# Nanobody swaps against an Amycolatopsis anti-sigma factor antagonist

The nanobody covered a mostly helical patch on the anti-sigma factor antagonist from Amycolatopsis. The surface was largely nonpolar, with an arginine and an aspartate on one helical stretch and a few loop residues beside another. All structures and effects on binding described here were computed, and none was measured.

Target sequence: MNTPFPAVSVPAELTITTTDHEGARVLTPVGDLDAATAHVFAEALTDAVELGRPVVADLSRVEFLGCAGIRALFTAHDRAVSFTVVCDGARSLRRCLDVTGASAMVAVHPTLSRALAAAVAS

Starting nanobody: QVQLVESGGGLVQAGGSLRLSCAASGISISDYVLAWYRQDPGKQRALVARIVGDIYPKYDDSVKGRFTISRDNAKNTVHLQMNSLKPEDTAVYYCNANRPPEGISYWGQGTQVTVSS

A model of the two together, with the target as the first chain:
């Protein structure tokens, strides 16, 4: 038993872990970012960007990224002092970011370490 | 070689409409963030409208509800529909295609918009 309380998922198809790494706030959503769940992600991003520190959205464990999730990424980009995204180039999700134009606006890196380095350097 | 060519500017009465067009060559606009900027004499260019993909337009507060940015990837063009024009909309308007992560930015030569009262 590694925790004193149950590690339960929330009722939605989305769980978000928030951690700090090297002066940046890292959000790690797990599940789907769609019309039903994107508001949870958008609220977490809003809280993170208001800290005035670099923000990284690690999409490595996102299974689906819909238009509402992409809009949350754009809003975070517009408001954050620095915003980068993790998405491995081999994933079909990366093609979605490319086709929608998200990767033209938001820096997308294949690994968390690269995304962190870019976020804190800017 | 990359080229952005604006058209559709001119003189119009207050309350009128204009449609600006920007034809791109040497790039596929689908790979870029597309925007319209304006420049007043002696000032830096200011964002008027921006679009990423077809789904996230952003506007300066002064033009919300009056201006609409759109893109036509098949024709490799971006447009700015300008309705309910006011004299304060008078400026040179520039088309811009950029990729902020790579620091790549292309500009057109600009088109004059003049709104008479």
């Amino acid at each position: 038993m590694n925790t004193p309380f149950p590690a339960v998922s929330v009722p939605a198809e989305l769980t978000i872990t928030t951690t700090d790494h090297e002066g940046a706030r890292v959000l790690t959503p797990v599940g789907d970012l769609d019309a039903a769940t994107a508001h949870v992600f958008a609220e977490a991003l809003t809280d993170a960007v208001e800290l005035g520190r670099p923000v990284v959205a690690d999409l490595s464990r996102v299974e689906f990224l819909g238009c509402a999730g992409i809009r949350a990424l754009f809003t975070a980009h517009d408001r954050a002092v620095s915003f980068t995204v993790v998405c491995d180039g081999a994933r079909s999700l990366r093609r979605c970011l490319d086709v929608t134009g998200a990767s033209a606006m938001v820096a997308v890196h294949p690994t968390l370490s690269r995304a962190l380095a870019a976020a804190v350097a800017s | 070689q990359v080229q952005l060519v604006e058209s559709g500017g001119g003189l119009v009465q207050a309350g009128g409409s204009l449609r600006l067009s920007c034809a791109a060559s040497g790039i596929s606009i689908s790979d870029y963030v597309l925007a319209w900027y304006r420049q007043d004499p002696g000032k830096q260019r200011a964002l008027v409208a921006r679009i990423v993909g077809d789904i996230y337009p952003k506007y300066d507060d002064s033009v919300k509800g009056r201006f609409t940015i759109s893109r036509d990837n098949a024709k490799n063009t971006v447009h700015l529909q300008m309705n309910s024009l006011k004299p304060e909309d008078t400026a040179v308007y520039y088309c811009n295609a950029n990729r902020p992560p790579e620091g790549i930015s292309y500009w057109g030569q600009g088109t004059q918009v003049t709104v008479s009262s």

Residues are numbered sequentially along each chain, without an antibody numbering scheme. In the starting binder's CDR2 loop, Arg50 and Lys58 formed salt bridges with target Asp78, and Tyr56 hydrogen-bonded to it. Binder Val52 and Tyr56 lay against target Phe74, and binder Ile55 against target Cys67 and Ile70. Val33 in CDR1 and Arg99, Pro100 and Pro101 in CDR3 gathered around target Ala104 and Met105. Each candidate was made from the best design so far, called the parent.

## Candidate 1: D31N+N98A

D31N+N98A scored above the starting design and became the parent. Both binder positions only grazed target Ala104, before and after. Elsewhere, the binder lost hydrogen bonds from Ile55 to target Arg71 and from Tyr56 to target Asp78, and Pro100 eased off target Met105. The swaps removed a charge and a polar group at the rim, but the contacts did not explain the gain.

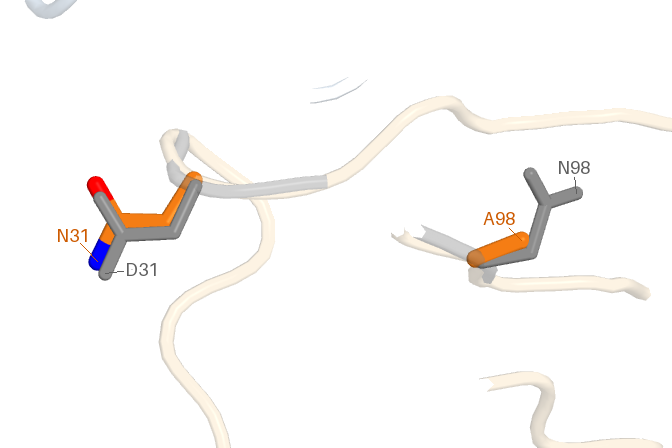
D31N+N98A, with old side chains gray and new ones orange; target residues, blue in close-ups, are too distant to appear here. Each close-up shows one of several predicted models, with close polar atoms joined by dashes; the text counts only contacts that most of the models share.

## Candidate 2: V33T

V33T scored far below the parent. Binder Val33 had rested on target Ala104 and Met105, and the candidate could not be placed reliably. Threonine keeps valine's shape but replaces a methyl with a hydroxyl, so polarity at this nonpolar contact was the likely cost.

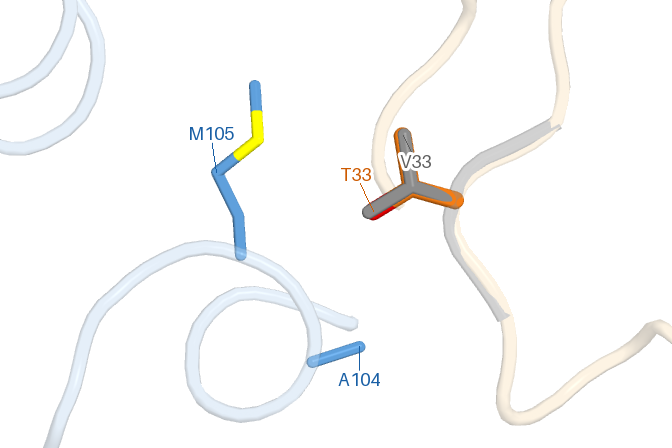
V33T laid onto the parent's pose, beside target Ala104 and Met105.

## Candidate 3: G53A+Y56L

With G53A+Y56L, the design scored far below the parent. Binder Gly53 had skimmed target Thr100, and binder Tyr56 had leaned on target Arg71. No dependable complex emerged. Losing either glycine's backbone freedom or the aromatic ring could have unsettled CDR2.

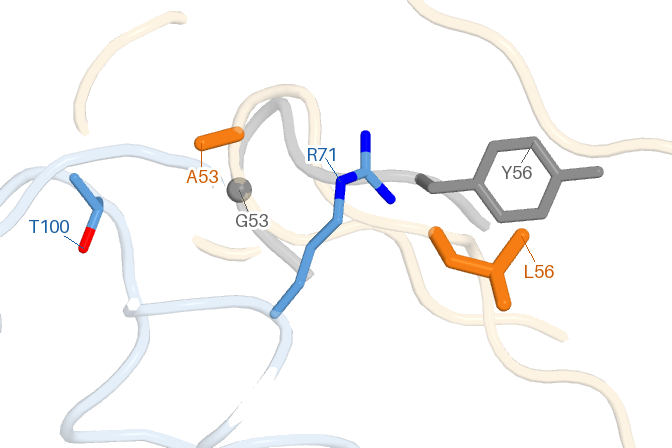
G53A+Y56L with target Arg71 and Thr100.

## Candidate 4: V33M+R50I+G53L+Y56R

V33M+R50I+G53L+Y56R came in far below the parent, with its position on the target uncertain. Isoleucine could not reproduce binder Arg50's salt bridge to target Asp78, and the new Arg56 might have repelled target Arg71. Binder positions 33 and 53 also grew, so no single swap could be blamed.

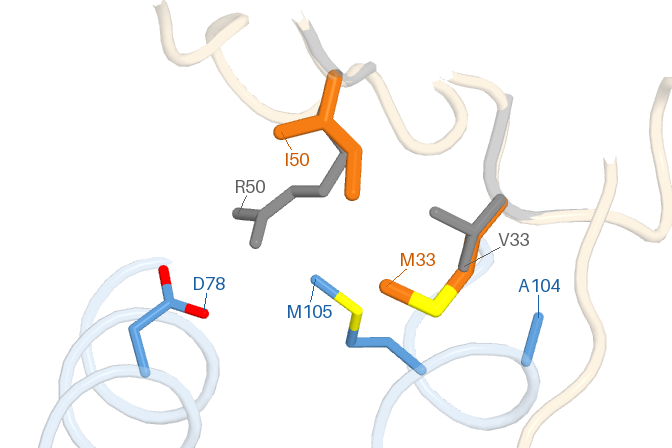
V33M+R50I overlaid on the parent's pose, with target Asp78, Ala104 and Met105.

## Candidate 5: N31F+Y56F+P57I+P100F

N31F+Y56F+P57I+P100F scored above the parent, and all four swaps were carried forward. Binder Phe56 lay against target Phe74, whereas the tyrosine had rested on target Arg71. Binder Phe100 replaced a glancing proline contact with packing against target Met105 and a backbone-to-backbone hydrogen bond with target Ala104. Unlike proline, phenylalanine has a backbone NH to donate, which may have helped.

Binder Phe31 only brushed the target, and position 57 still made no steady contact. Binder Arg99 gained a hydrogen bond to the backbone of target Ser103, while binder Arg50 left target Met105. The contributions of the four swaps could not be separated.

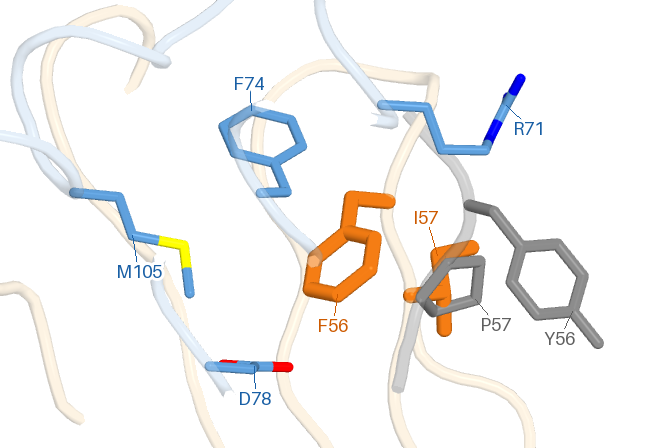
Y56F+P57I with target Arg71, Phe74, Asp78 and Met105.

## Candidate 6: I55F

I55F scored far above the parent and took its place. Binder Ile55 had covered target Cys67, Ile70 and Phe74, with a backbone hydrogen bond to target Arg71, yet Phe55 merely grazed that arginine. Its neighbour Phe56 took over the contacts with target Cys67 and Ile70. Binder Arg50 returned to target Met105, and binder Arg99 lost its bond to target Ser103. The benefit therefore seemed indirect, perhaps a reseating of CDR2 that let Phe56 fill the nonpolar patch.

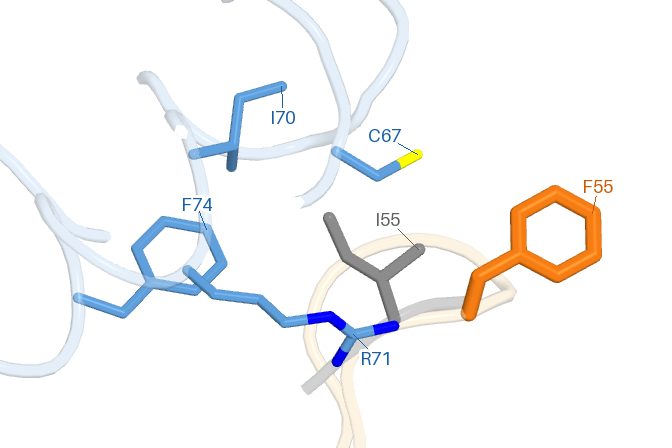
I55F with target Cys67, Ile70, Arg71 and Phe74.

## Candidate 7: F100Y

F100Y scored about level with the parent and was not kept. Either ring on the binder lay against target His77 and Met105, and the backbone hydrogen bond with target Ala104 persisted. The added hydroxyl appeared to be tolerated without contributing.

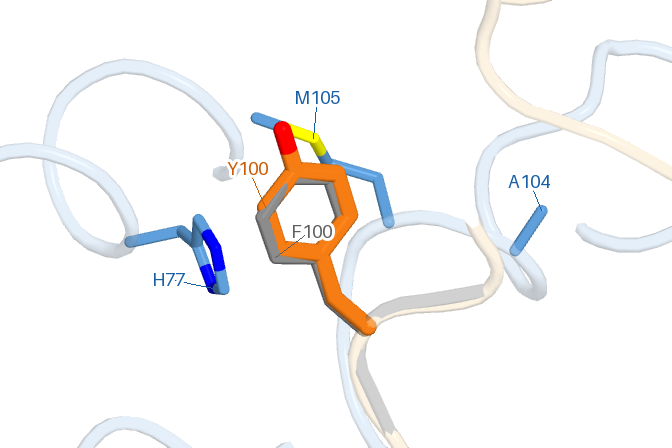
F100Y with target His77, Ala104 and Met105.

## Candidate 8: V33L+K58R

The pair V33L+K58R scored far below the parent. Binder Leu33 still met target Ala104 and Met105, and binder Arg58 still paired with target Asp78. However, binder Arg50 lost its salt bridge, and both it and Val52 came off target Met105. CDR1 gained contacts with target Asp98, Val99 and Gly101. The larger side chains may have shifted the binder away from its central contacts.

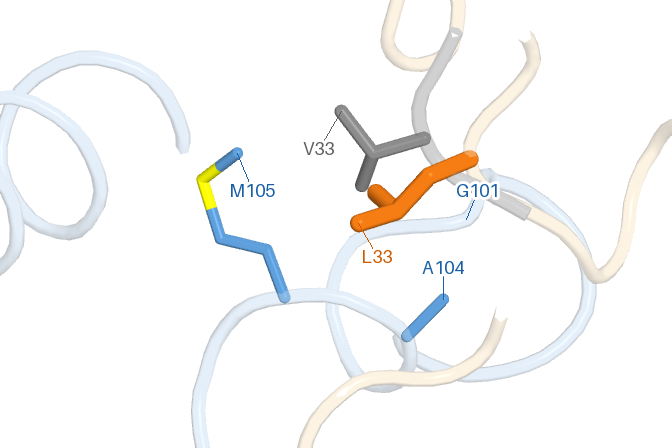
V33L with target Gly101, Ala104 and Met105.

## Candidate 9: Y32T+G53P+K58R+P101L

Y32T+G53P+K58R+P101L landed far below the parent and gave no trustworthy pose. Binder Pro101 had spanned target Ala104 through Ala107, a fit that leucine might not have matched. Proline at binder position 53 could also have strained CDR2, though neither effect was isolated.

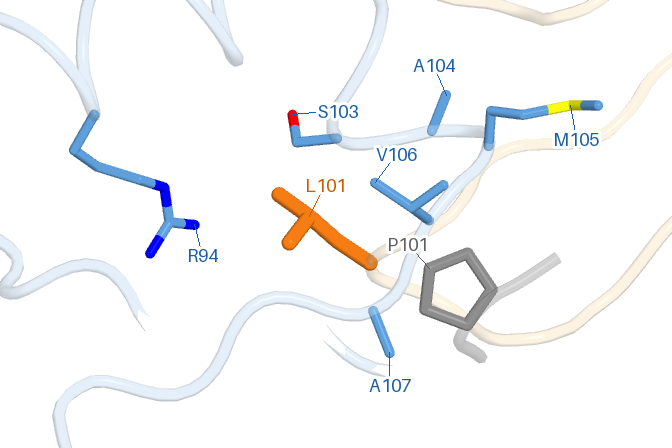
P101L laid onto the parent's pose, with target Arg94 and Ser103 through Ala107.

## Candidate 10: V33T+F55Y+F56G+R99Q

V33T+F55Y+F56G+R99Q scored far below the parent, and its binding mode was unresolved. F56G removed the binder ring that had covered target Cys67, Ile70, Arg71 and Phe74, while R99Q altered a contact with target Ala104. V33T had already been costly alone and might have been enough here.

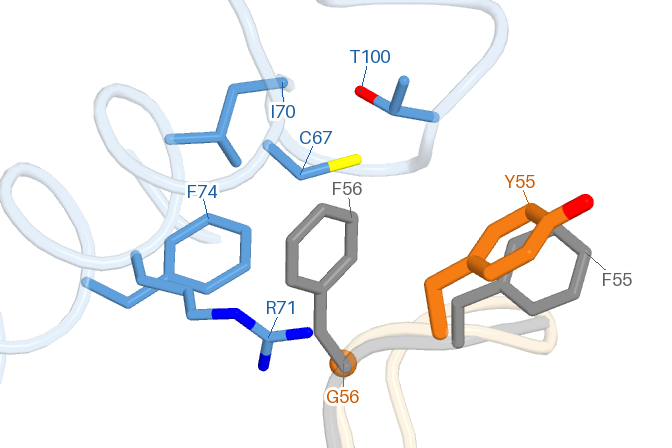
F55Y+F56G overlaid on the parent's pose, with target Cys67, Ile70, Arg71, Phe74 and Thr100.

## Candidate 11: F31E

F31E scored much the same as the parent, which stayed in place. Both side chains only brushed target Ala104. Exchanging a ring for an acid with so little effect suggested that this CDR1 position contributed little to the interface.

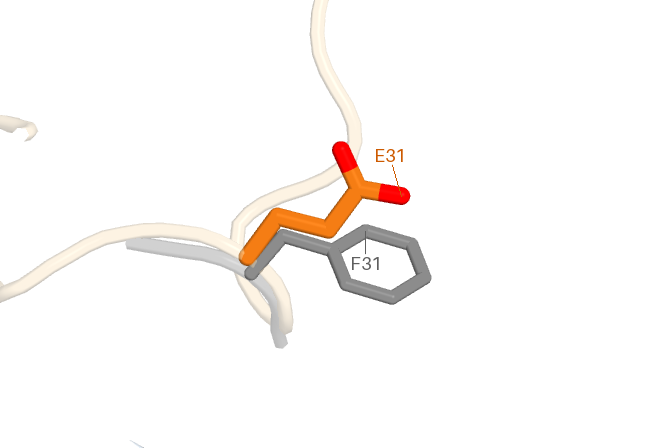
F31E, with no target residue near enough to be drawn.

## Candidate 12: R50I+V52F+G53P+A98K

With R50I+V52F+G53P+A98K, the candidate fell far below the parent and could not be placed with confidence. Binder Arg50's charge was no longer available to target Asp78. Binder Val52 had fitted among target Phe74, Gly101 and Met105, where phenylalanine may have been too large. The other two swaps could also have contributed.

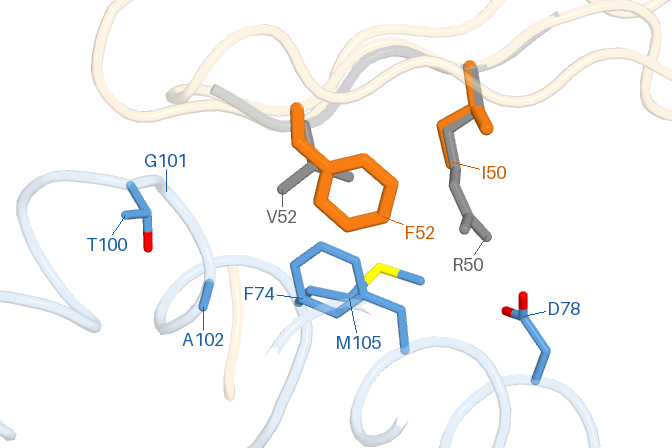
R50I+V52F laid onto the parent's pose, with target residues including Phe74, Asp78, Gly101 and Met105.

## Candidate 13: F56S+F100L

F56S+F100L scored far below the parent. Binder Ser56 reached only target Phe74, giving up Cys67, Ile70 and Arg71. Binder Leu100 kept the backbone bond and the contact with target Met105 but lost target His77. The salt bridge from binder Lys58 also disappeared. New packing by binder Phe31 and Phe55 apparently could not make up for the two missing rings.

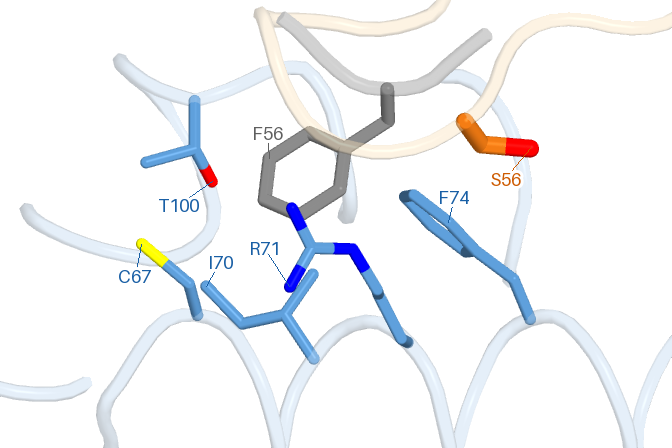
F56S with target Cys67, Ile70, Arg71, Phe74 and Thr100.

## Candidate 14: F56W

F56W put the design below the parent. Binder Trp56 lay against target Phe74 and Asp78, leaving Cys67, Ile70 and Arg71. As in candidate 8, binder Arg50 lost its salt bridge, both it and Val52 left target Met105, and CDR1 gained contacts. The larger ring probably could not sit where phenylalanine had.

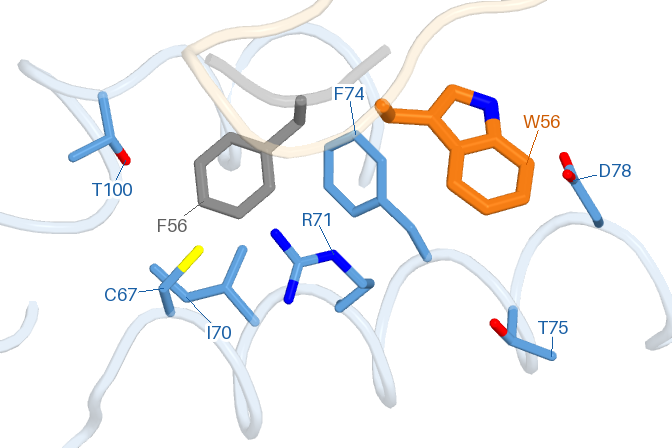
F56W with target residues including Cys67, Ile70, Arg71, Phe74 and Asp78.

## Candidate 15: F31L+R99G

F31L+R99G scored far below the parent, with no reliable complex. Binder Arg99 had rested against target Ala104, which binder Phe31 only grazed. Because position 31 had tolerated glutamate, R99G was the likelier cause, perhaps through lost packing or a looser CDR3.

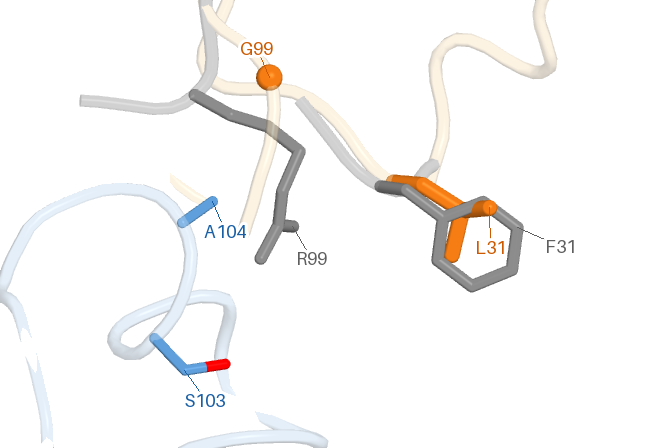
F31L+R99G overlaid on the parent's pose, with target Ser103 and Ala104.

## Candidate 16: V33I+F100T

The V33I+F100T candidate finished far below the parent. Binder Ile33 retained valine's contacts, while Thr100 kept its backbone bond but no longer covered target His77 or Met105. Binder Arg50 and Val52 also left that methionine, and the Arg50 salt bridge broke, although binder Phe31, Phe55 and Arg99 gained contacts. Uncovering the methionine was a plausible cost, to which either swap could have contributed.

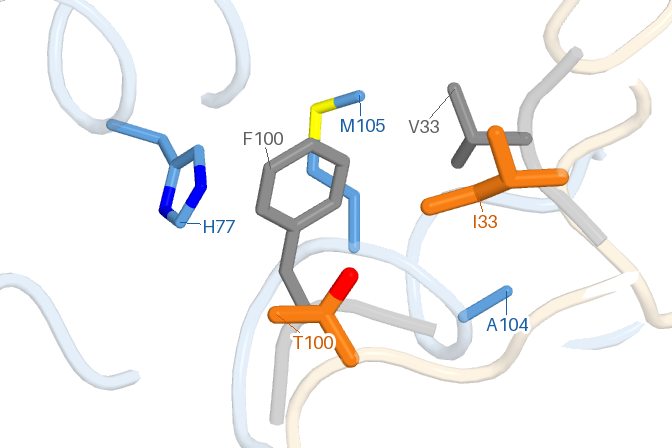
V33I+F100T with target His77, Ala104 and Met105.

## Candidate 17: F56G+K58T

F56G+K58T scored far below the parent. Binder Gly56 barely reached target Phe74, and binder Thr58 made no steady contact where lysine had paired with target Asp78. The losses at binder Arg50 and Val52 and the gains in CDR1 repeated those of candidate 8. Losing the ring and both salt bridges probably outweighed the new contacts.

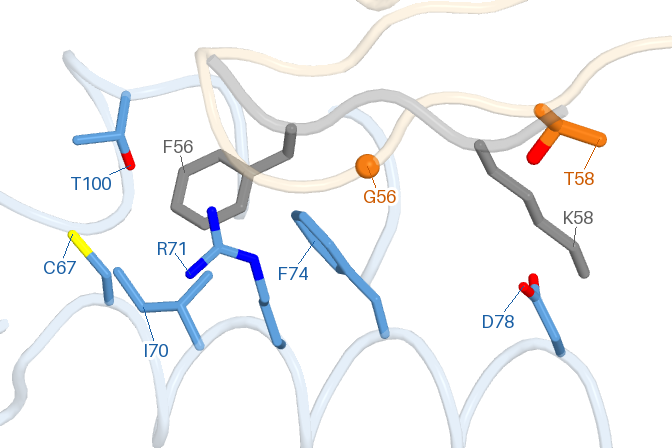
F56G+K58T with target Cys67, Ile70, Arg71, Phe74, Asp78 and Thr100.

## Candidate 18: Y32L+V52L+G53A+F56Y

Y32L+V52L+G53A+F56Y scored far below the parent, and its placement was uncertain. Binder Val52 and Phe56 had both lain against target Phe74, where extra bulk or a hydroxyl might have disturbed the fit. Tyr56 had been compatible with a defined pose in the starting design, however, so the cause remained open.

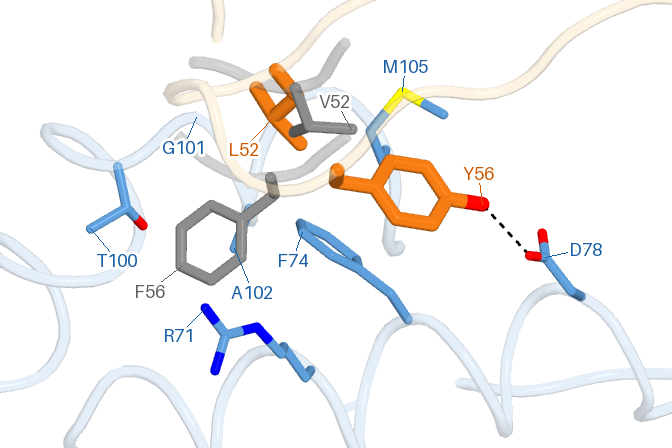
V52L+F56Y laid onto the parent's pose, with target residues including Arg71, Phe74, Asp78 and Met105.

## The final design

Candidate 6 was the best overall and scored far above the start. It carried D31F+I55F+Y56F+P57I+N98A+P100F, and its interface was predicted with confidence.

Final nanobody: QVQLVESGGGLVQAGGSLRLSCAASGISISFYVLAWYRQDPGKQRALVARIVGDFFIKYDDSVKGRFTISRDNAKNTVHLQMNSLKPEDTAVYYCNAARFPEGISYWGQGTQVTVSS

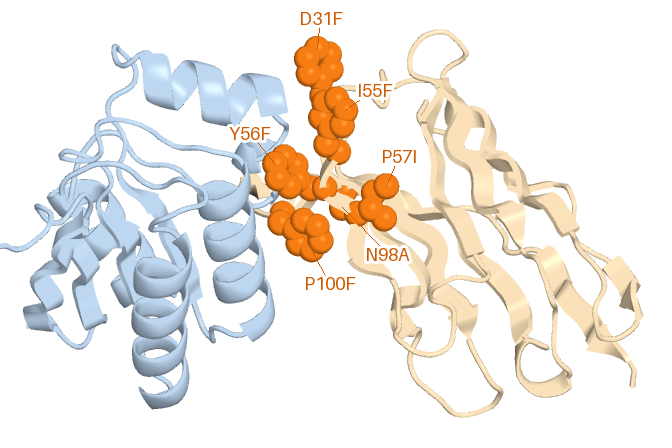
The whole final complex, with the target pale blue, the binder pale orange and side chains that differ from the start as orange spheres.

## What this target wants from a binder

The predictions favored two aromatic contacts. Binder Phe56 covered target Cys67, Ile70, Arg71 and Phe74 once phenylalanine also occupied position 55. At binder position 100, phenylalanine or tyrosine covered target His77 and Met105 while the backbone hydrogen-bonded to target Ala104.

Around these rings, the predictions favored compact nonpolar residues, with binder Val33, Val52 and Pro101 enclosing target Met105. They also favored the positive charges of binder Arg50 and Lys58 facing target Asp78, and binder Arg99 resting on target Ala104. Apart from Val33, these positions were changed only in combinations, so their individual requirements were less certain. Binder position 31 accepted either a ring or an acid.

The predictions argued against a polar residue at binder position 33 and against tryptophan at 56. Combinations that enlarged Val33, replaced Gly53 or removed the ring at 56 or 100 all scored far below their parents. Extra CDR1 contacts at the rim never compensated for loosening the modelled hold on target Asp78 and Met105.